# Fitting a minibinder to dephospho-CoA kinase

The target is a bacterial dephospho-CoA kinase, and the binder is an 86-residue minibinder. Every structure and binding outcome here is a computed prediction, with no affinity measurement behind it.

Target sequence: MAQQRILLTGMSGTGKSSVIDALRQRGVAAVDMDEPGWSTCNELGHQLWHEERLQRWLDAHAGQALVVSGCAENQRQFYAQFDHIVLLSAPAAVIRRRLAERSNNPYGKRPDELAEVMANRKEIEPLLRRRATHEIVTTKPLADVVAEVLALLVGDSTGGE

Starting binder: MSEKEHFKKLIKMVKKALGKEELKEYEDEFKEVDEKFKNIEDLKELIKLVVKIQKKYPNKKLKRILRLIMTIAALQGIPDIKFDEL

Modelled complex:
Amino acid sequence: MAQQRILLTGMSGTGKSSVIDALRQRGVAAVDMDEPGWSTCNELGHQLWHEERLQRWLDAHAGQALVVSGCAENQRQFYAQFDHIVLLSAPAAVIRRRLAERSNNPYGKRPDELAEVMANRKEIEPLLRRRATHEIVTTKPLADVVAEVLALLVGDSTGGE
Amino acid sequence: MSEKEHFKKLIKMVKKALGKEELKEYEDEFKEVDEKFKNIEDLKELIKLVVKIQKKYPNKKLKRILRLIMTIAALQGIPDIKFDEL
Repeated sequence: MAQQRILLTGMSGTGKSSVIDALRQRGVAAVDMDEPGWSTCNELGHQLWHEERLQRWLDAHAGQALVVSGCAENQRQFYAQFDHIVLLSAPAAVIRRRLAERSNNPYGKRPDELAEVMANRKEIEPLLRRRATHEIVTTKPLADVVAEVLALLVGDSTGGE
Repeated sequence: MSEKEHFKKLIKMVKKALGKEELKEYEDEFKEVDEKFKNIEDLKELIKLVVKIQKKYPNKKLKRILRLIMTIAALQGIPDIKFDEL
């Protein structure tokens, strides 16, 4: 049975953290690069993955199915180490609603913050989509999104089901 | 959708963050960067210009646009553009 490595990426408000939490609850080796100690911010406020820590984690989980989630300036360096690059996306209206309603992160609630989120989404998401091997629109129930990710983890040994 | 169209859009965003006097001061440099554009790797030349402007005329809106342009460059595989080296 093929052990697959997934990079789960996407813009703010697409559901990355919820999917990672659900995968961890199911015992999947998973890391959220947005959590403390996995990323730093440069002087411009850009998120950068801690490259050496991530590489050590990947090496320590060799031969295991795993998921890494995040969206950062330096993520492309790691694409070759993953079997699937999965983009999580949602319509703009859904993103706006989720940012307004979430209680765990206040960023994106002020008009200027929301405008920045939507501008970044408009310019960056197409670049993520171009390199993604799969896209999951997160307007469906979380359980269904998690099931799609789990299906990819157990192997695409025949190509294109 | 073309690299050239995307590049021109980014230049437009940068110009919108500047006042009239800054636009006039850097007019020739913007023309030069635009005229010399051949492919996405030339995005680093726009980054160099924006950093130069930001150092002389610190501006929060321009800084956010610089962040965006640098993210685009990184995701396109353009190597090792560090703000503190410019």

The starting design sits mainly on its fourth helix. One end meets target Leu44, His46 and Glu116, while binder Leu68, Thr71, Ile72, Leu75 and Gln76 lie along a nonpolar patch formed by target Ile124, Leu127 and Leu128. The binder's first helix reaches target Glu123, and its tail rests Phe83 on target Leu44.

Each candidate is built from the running best, initially this design, and compared with it. Substitutions are always in the binder.

## 1. Leu10→Val + Leu66→Ile

Problem: The claim is that Leu10→Val + Leu66→Ile makes a better binder. Agree or disagree?

Solution: Disagree; it is predicted to bind worse. Leu10 in the first helix only grazes target Glu123, and Leu66 in the fourth rests on target Leu44. The variant cannot be placed reliably. Both new side chains are beta-branched, which helices tend to dislike, but neither can be blamed individually.

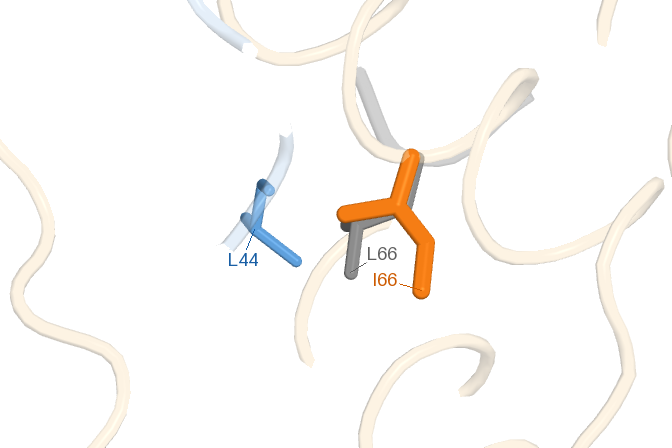
Leu66→Ile beside target Leu44, with the old side chain gray, the new one orange and target residues blue. Here and below, any dashes link polar atoms that lie close in one sampled model; a bond that most other predictions lack is treated as absent in the text.

## 2. Arg67→Ala + Ala74→Leu

Problem: Is binding worse or better with Arg67→Ala + Ala74→Leu?

Solution: Neither; the prediction is about unchanged, and the pair is left behind. Ala67 gives up arginine's salt bridge to target Glu116 but still touches target His46 and hydrogen-bonds to it through the backbone. Leu74 meets target Glu73, as alanine does. The effects may be small or may cancel.

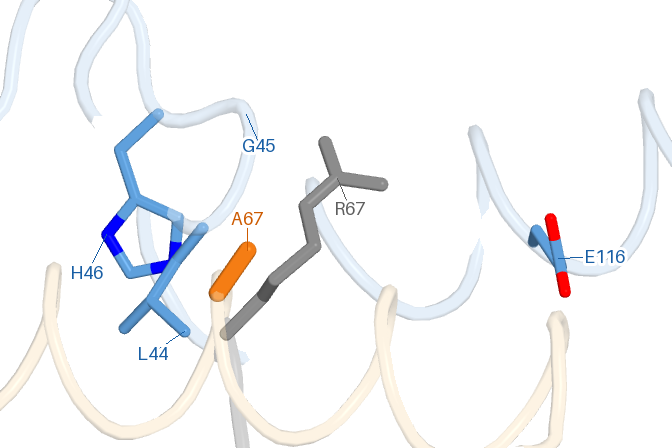
Arg67→Ala with target Leu44, Gly45, His46 and Glu116.

## 3. Gln76→Leu + Asp80→Arg

Problem: Rank Gln76→Leu + Asp80→Arg against the running best: which binds more strongly?

Solution: The variant is predicted to be stronger and becomes the running best. Leu76 gives target Leu127 a nonpolar partner and adds a backbone hydrogen bond to target Arg76. In the tail loop, Asp80 has no lasting contact, whereas Arg80 lies against target Leu48 and forms a salt bridge with target Glu73. Either change could explain the gain.

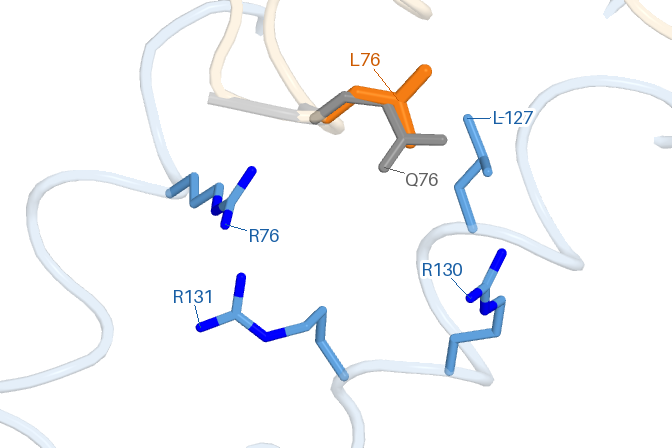
Gln76→Leu with target Arg76, Leu127, Arg130 and Arg131.

## 4. Gly77→Gln

Problem: If the binder carried Gly77→Gln, would binding get stronger?

Solution: No, it is expected to weaken. Gly77, just past the fourth helix, brushes target Arg76. Glutamine leans on that arginine and hydrogen-bonds to it, but binder Leu76 loses its backbone bond there, and binder Leu75 shifts from target Gln75 to Leu127. The rearrangement may cost more than the new bond returns.

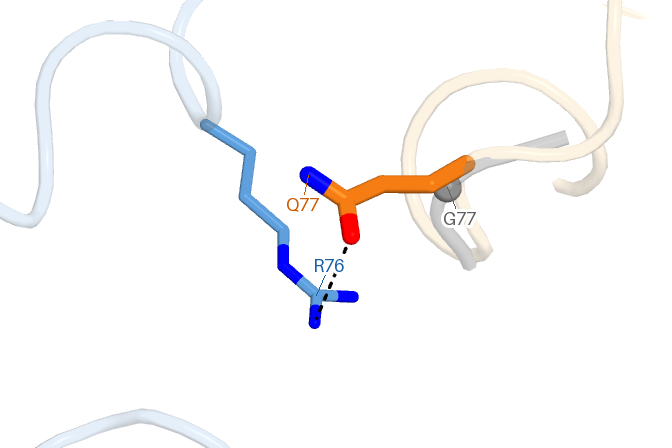
Gly77→Gln beside target Arg76.

## 5. Lys9→Glu

Problem: Is binding impaired by Lys9→Glu?

Solution: No, predicted binding is preserved, though not improved, so Lys9 stays. This first-helix lysine forms a salt bridge with target Glu123 but sits near the positive target Lys122. Glutamate loses the bridge and sits near a like charge too, now Glu123. With mixed charges opposite, neither sign seems to have a clear advantage.

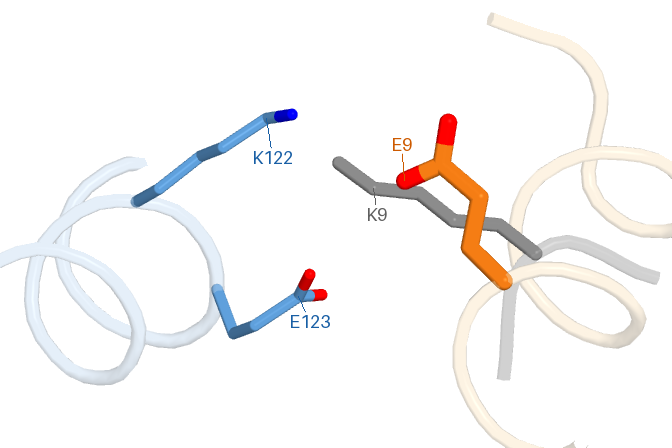
Lys9→Glu with target Lys122 and Glu123.

## 6. Leu10→Asn

Problem: Any binding penalty from Leu10→Asn?

Solution: None is predicted, and no bonus either, so Leu10 remains. Leucine hardly reaches target Glu123, and asparagine makes no persistent contact. The position appears to contribute little directly to the interface.

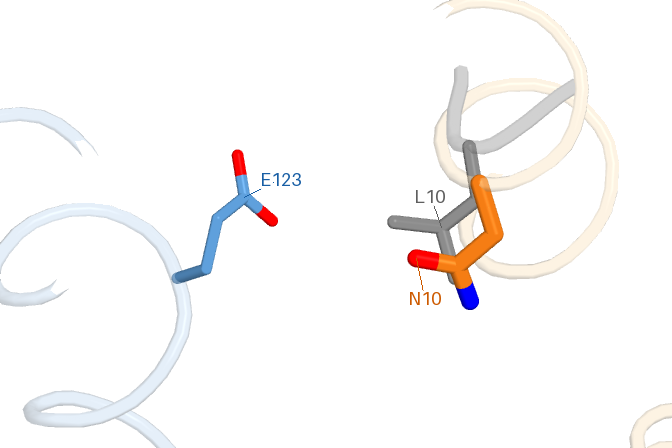
Leu10→Asn near target Glu123.

## 7. Phe83→Tyr

Problem: The claim is that Phe83→Tyr beats the running best. Agree or disagree?

Solution: Agree; it is predicted to bind better and is carried forward. Both rings lie against Glu43 and Leu44 in a target loop. Tyrosine's hydroxyl might suit a partly exposed edge, but the unchanged contacts do not explain the gain.

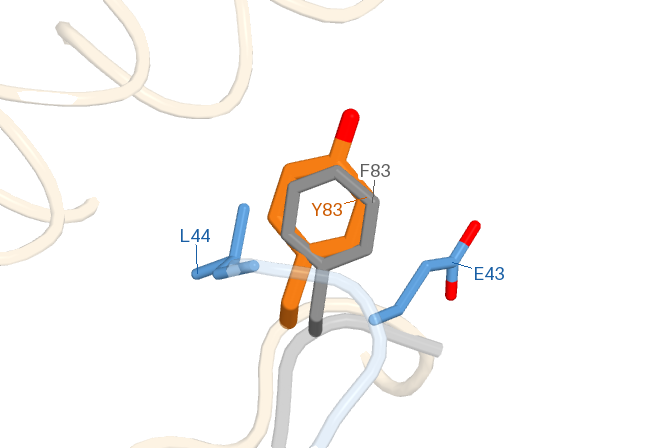
Phe83→Tyr with target Glu43 and Leu44.

## 8. Met70→Ile + Leu76→Met

Problem: Does Met70→Ile + Leu76→Met make binding worse or better?

Solution: Worse, according to the prediction. Met70 spans target Leu44 and His46, while the shorter isoleucine reaches only His46, and binder Leu66 also slips off Leu44. Met76 keeps leucine's contacts with target Arg76 and Leu127. Thinner packing around Leu44 is a possible cause, though the substitutions are not separated.

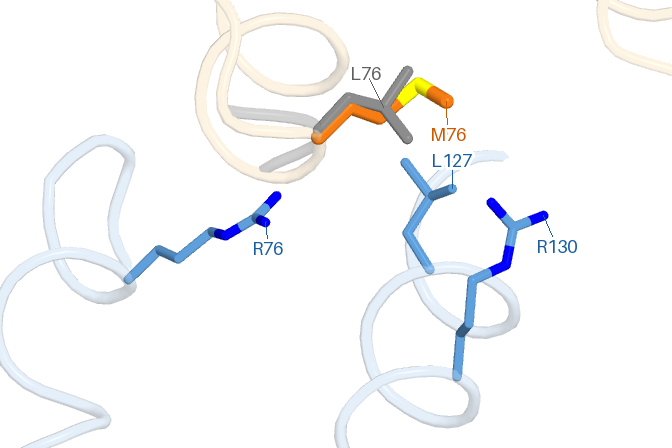
Leu76→Met with target Arg76, Leu127 and Arg130.

## 9. Leu75→Glu + Tyr83→Leu

Problem: Which binds more strongly, the running best or the Leu75→Glu + Tyr83→Leu variant?

Solution: The running best, by a large predicted margin. Leu75 nestles against target Gln75 and Leu128. Glutamate finds hydrogen bonds to target Tyr79 and, through the backbone, Arg76, but presses a charge against target Leu127 and Leu128. Leu83 keeps target Leu44 and loses Glu43. Burying a carboxylate and removing the ring could both hurt.

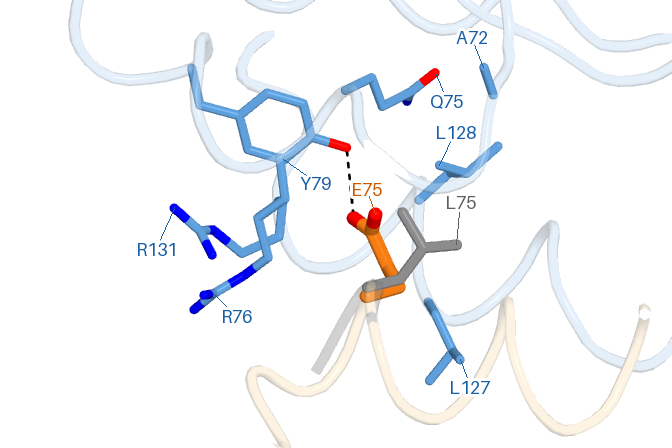
Leu75→Glu among target Ala72, Gln75, Arg76, Tyr79, Leu127, Leu128 and Arg131.

## 10. Gly77→Leu

Problem: Would Gly77→Leu strengthen binding?

Solution: Yes, in the model it does, giving a new running best. Like glycine, leucine only skims target Arg76, so the differences lie elsewhere. Binder Ile78 settles on that arginine, Thr71 hydrogen-bonds to target His46, and Arg80 rests against target Glu73. Meanwhile, binder Met70 leaves target Leu44 and His46, and binder His6 loses its bond to target Glu123. Leucine may reposition the loop in a way glutamine does not.

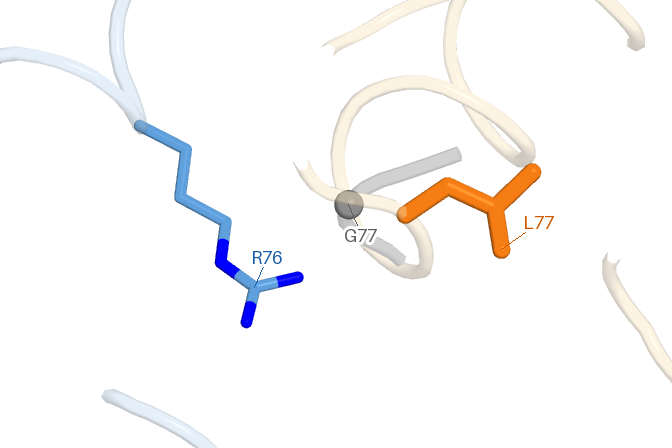
Gly77→Leu beside target Arg76.

## 11. Ile72→Asn

Problem: Does Ile72→Asn impair binding?

Solution: Yes, the predicted loss is large. Ile72 sits on the fourth helix against target Leu127, and with asparagine no dependable binding pose emerges. A polar amide is probably a poor partner for that leucine, which offers no side-chain hydrogen bonds.

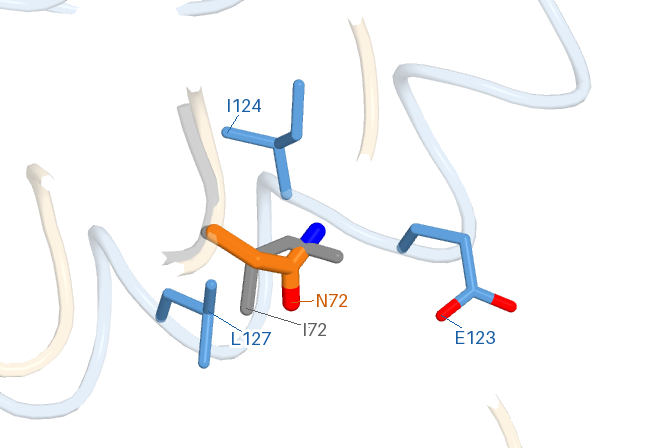
Ile72→Asn with target Glu123, Ile124 and Leu127.

## 12. Leu68→Lys

Problem: Does Leu68→Lys carry a binding penalty?

Solution: Yes, a heavy one is predicted. Leu68 fits against Asn120, Glu123 and Ile124 on a target helix, while the lysine variant has no trustworthy placement. Despite the nearby glutamate, this spot seems to need nonpolar packing more than a complementary charge.

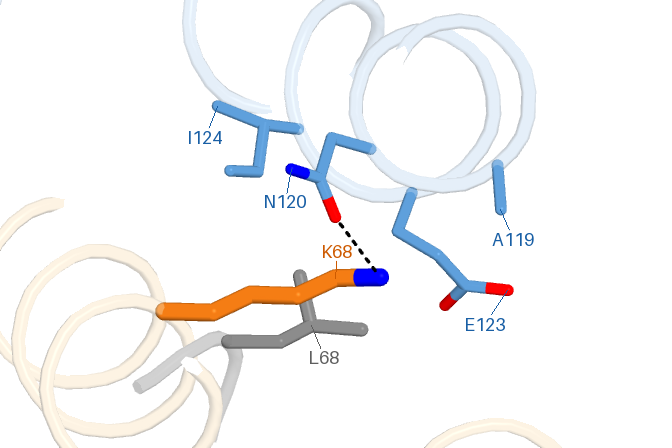
Leu68→Lys with target Ala119, Asn120, Glu123 and Ile124.

## 13. Arg64→Glu + Leu68→Pro

Problem: The claim is that Arg64→Glu + Leu68→Pro improves on the running best. Agree or disagree?

Solution: Disagree; computed binding is far worse, and the pose is uncertain. Arg64 forms salt bridges with target Asp112 and Glu116, which glutamate would repel. Proline removes Leu68's packing and is likely to distort the fourth helix. Either could be enough.

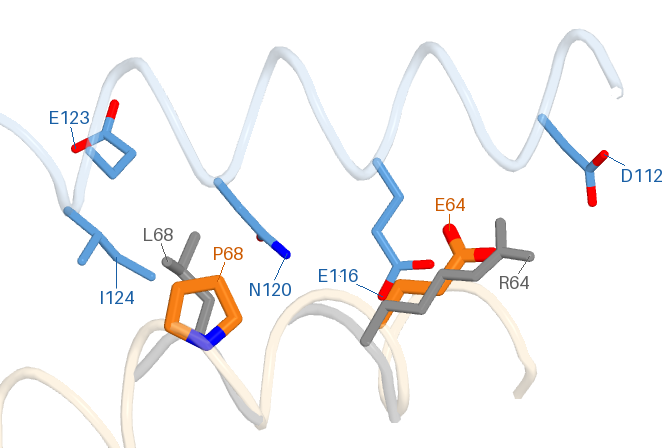
Arg64→Glu + Leu68→Pro, laid onto the earlier design's pose, with target Asp112, Glu116, Asn120, Glu123 and Ile124.

## 14. Leu76→Thr

Problem: Is binding better or worse with Leu76→Thr?

Solution: It is predicted to be worse. Threonine still touches target Leu127, but backbone hydrogen bonds to target Arg76 move from binder positions 75 and 76 to 74 and 77. The smaller, more polar side chain may cover Leu127 less well and reseat the end of the helix.

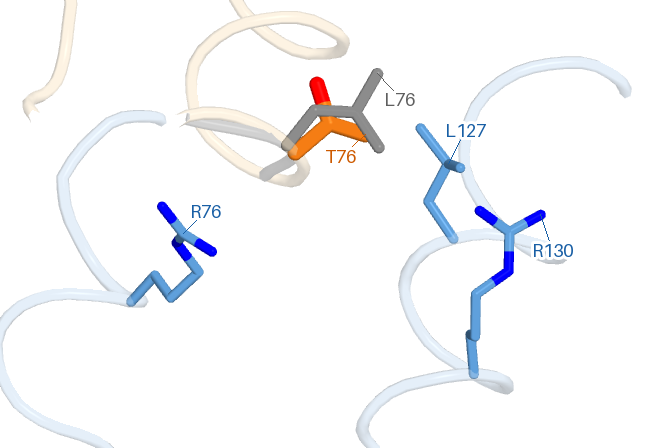
Leu76→Thr with target Arg76, Leu127 and Arg130.

## 15. Leu68→Gln + Ile72→Val

Problem: Rank Leu68→Gln + Ile72→Val against the running best: which is stronger?

Solution: The running best is predicted to be far stronger. Leu68 and Ile72 together cover target Ile124 and Leu127, and the variant finds no convincing pose. Glutamine makes position 68 polar, while valine merely trims position 72. The lysine result casts suspicion on glutamine, but this pair cannot settle the matter.

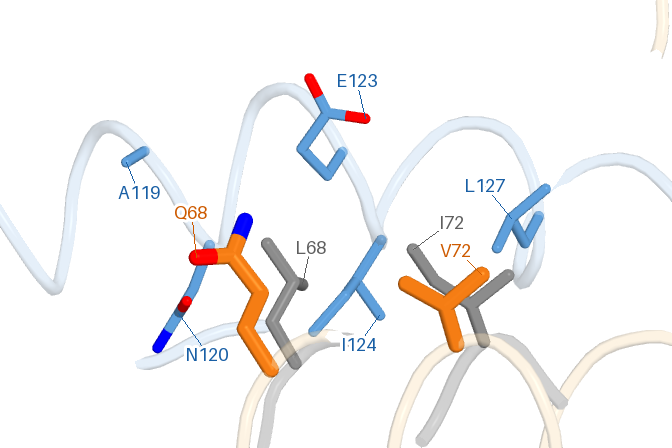
Leu68→Gln + Ile72→Val with target Ala119, Asn120, Glu123, Ile124 and Leu127.

## 16. His6→Arg + Ile72→Val

Problem: If the binder carried His6→Arg + Ile72→Val, would binding get stronger?

Solution: Yes, it is predicted to, and both substitutions are kept. His6 makes only glancing contact with target Glu123, whereas the longer arginine reaches target Leu127. Val72 maintains isoleucine's contact with that same leucine. The credit cannot be divided, but valine is tolerated here, which points further toward Gln68 as the previous candidate's problem.

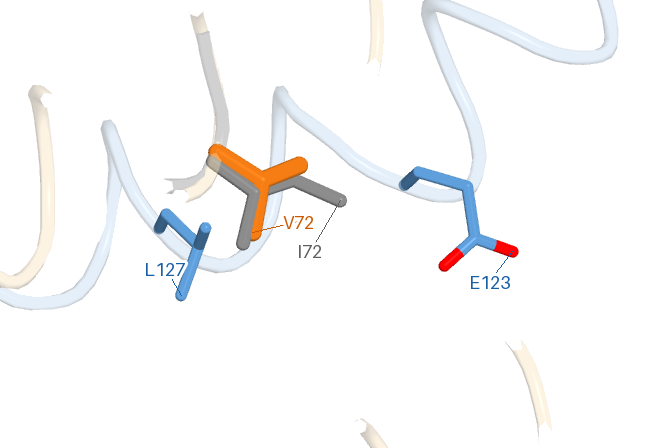
Ile72→Val with target Glu123 and Leu127.

## 17. Leu77→Gly + Asp84→Glu

Problem: Is binding impaired by Leu77→Gly + Asp84→Glu?

Solution: Yes, severely so in the prediction. Position 77 just brushes target Arg76 either way, and Glu84 loses aspartate's faint touch on target Glu43. However, binder Ile78 comes off target Arg76 and binder Arg80 off target Asn74. A looser loop with glycine would fit candidate 10, although Glu84 may contribute.

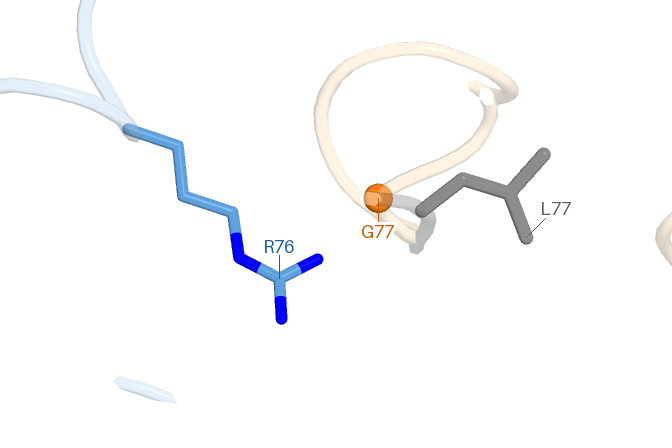
Leu77→Gly beside target Arg76.

## The best design

Candidate 16 is the best overall, predicted to bind far better than the start and modelled with a confident interface. It carries His6→Arg + Ile72→Val + Gln76→Leu + Gly77→Leu + Asp80→Arg + Phe83→Tyr.

Final binder: MSEKERFKKLIKMVKKALGKEELKEYEDEFKEVDEKFKNIEDLKELIKLVVKIQKKYPNKKLKRILRLIMTVAALLLIPRIKYDEL

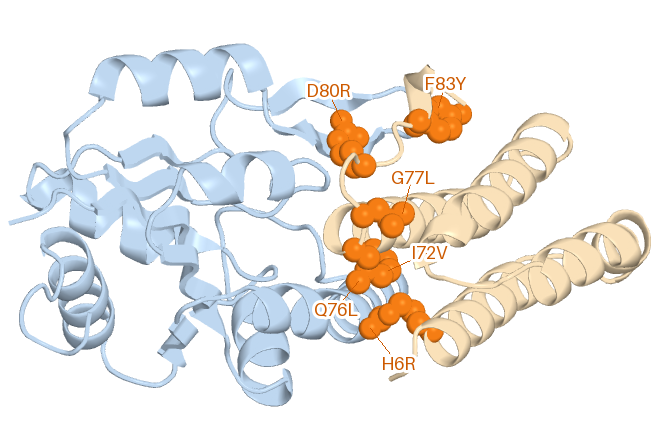
The final complex, with the target pale blue, the binder pale orange and side chains that differ from the start as orange spheres.

## What this target wants

The predictions favor a nonpolar face on the binder's fourth helix, set against target Ile124, Leu127 and Leu128. That means leucine at 68 and 76, valine or isoleucine at 72, and probably leucine at 75.

Around that face, the favored design pairs positive side chains with target acids: Arg64 with Asp112 and Glu116, and Arg80 with Glu51 and Glu73. It also lays Arg6 on target Leu127. These arginines are tested only alongside other changes, so their individual value is less certain. In the tail, single substitutions support leucine at 77 and tyrosine at 83, the latter against target Glu43 and Leu44. Binder positions 9 and 10 look more forgiving.

The predictions argue against polar or charged side chains on the nonpolar face, and probably against proline within the helix or an acid at 64. They also caution against judging by hydrogen bonds alone, since the Gln77 and Glu75 variants both gain new ones and are still expected to bind worse.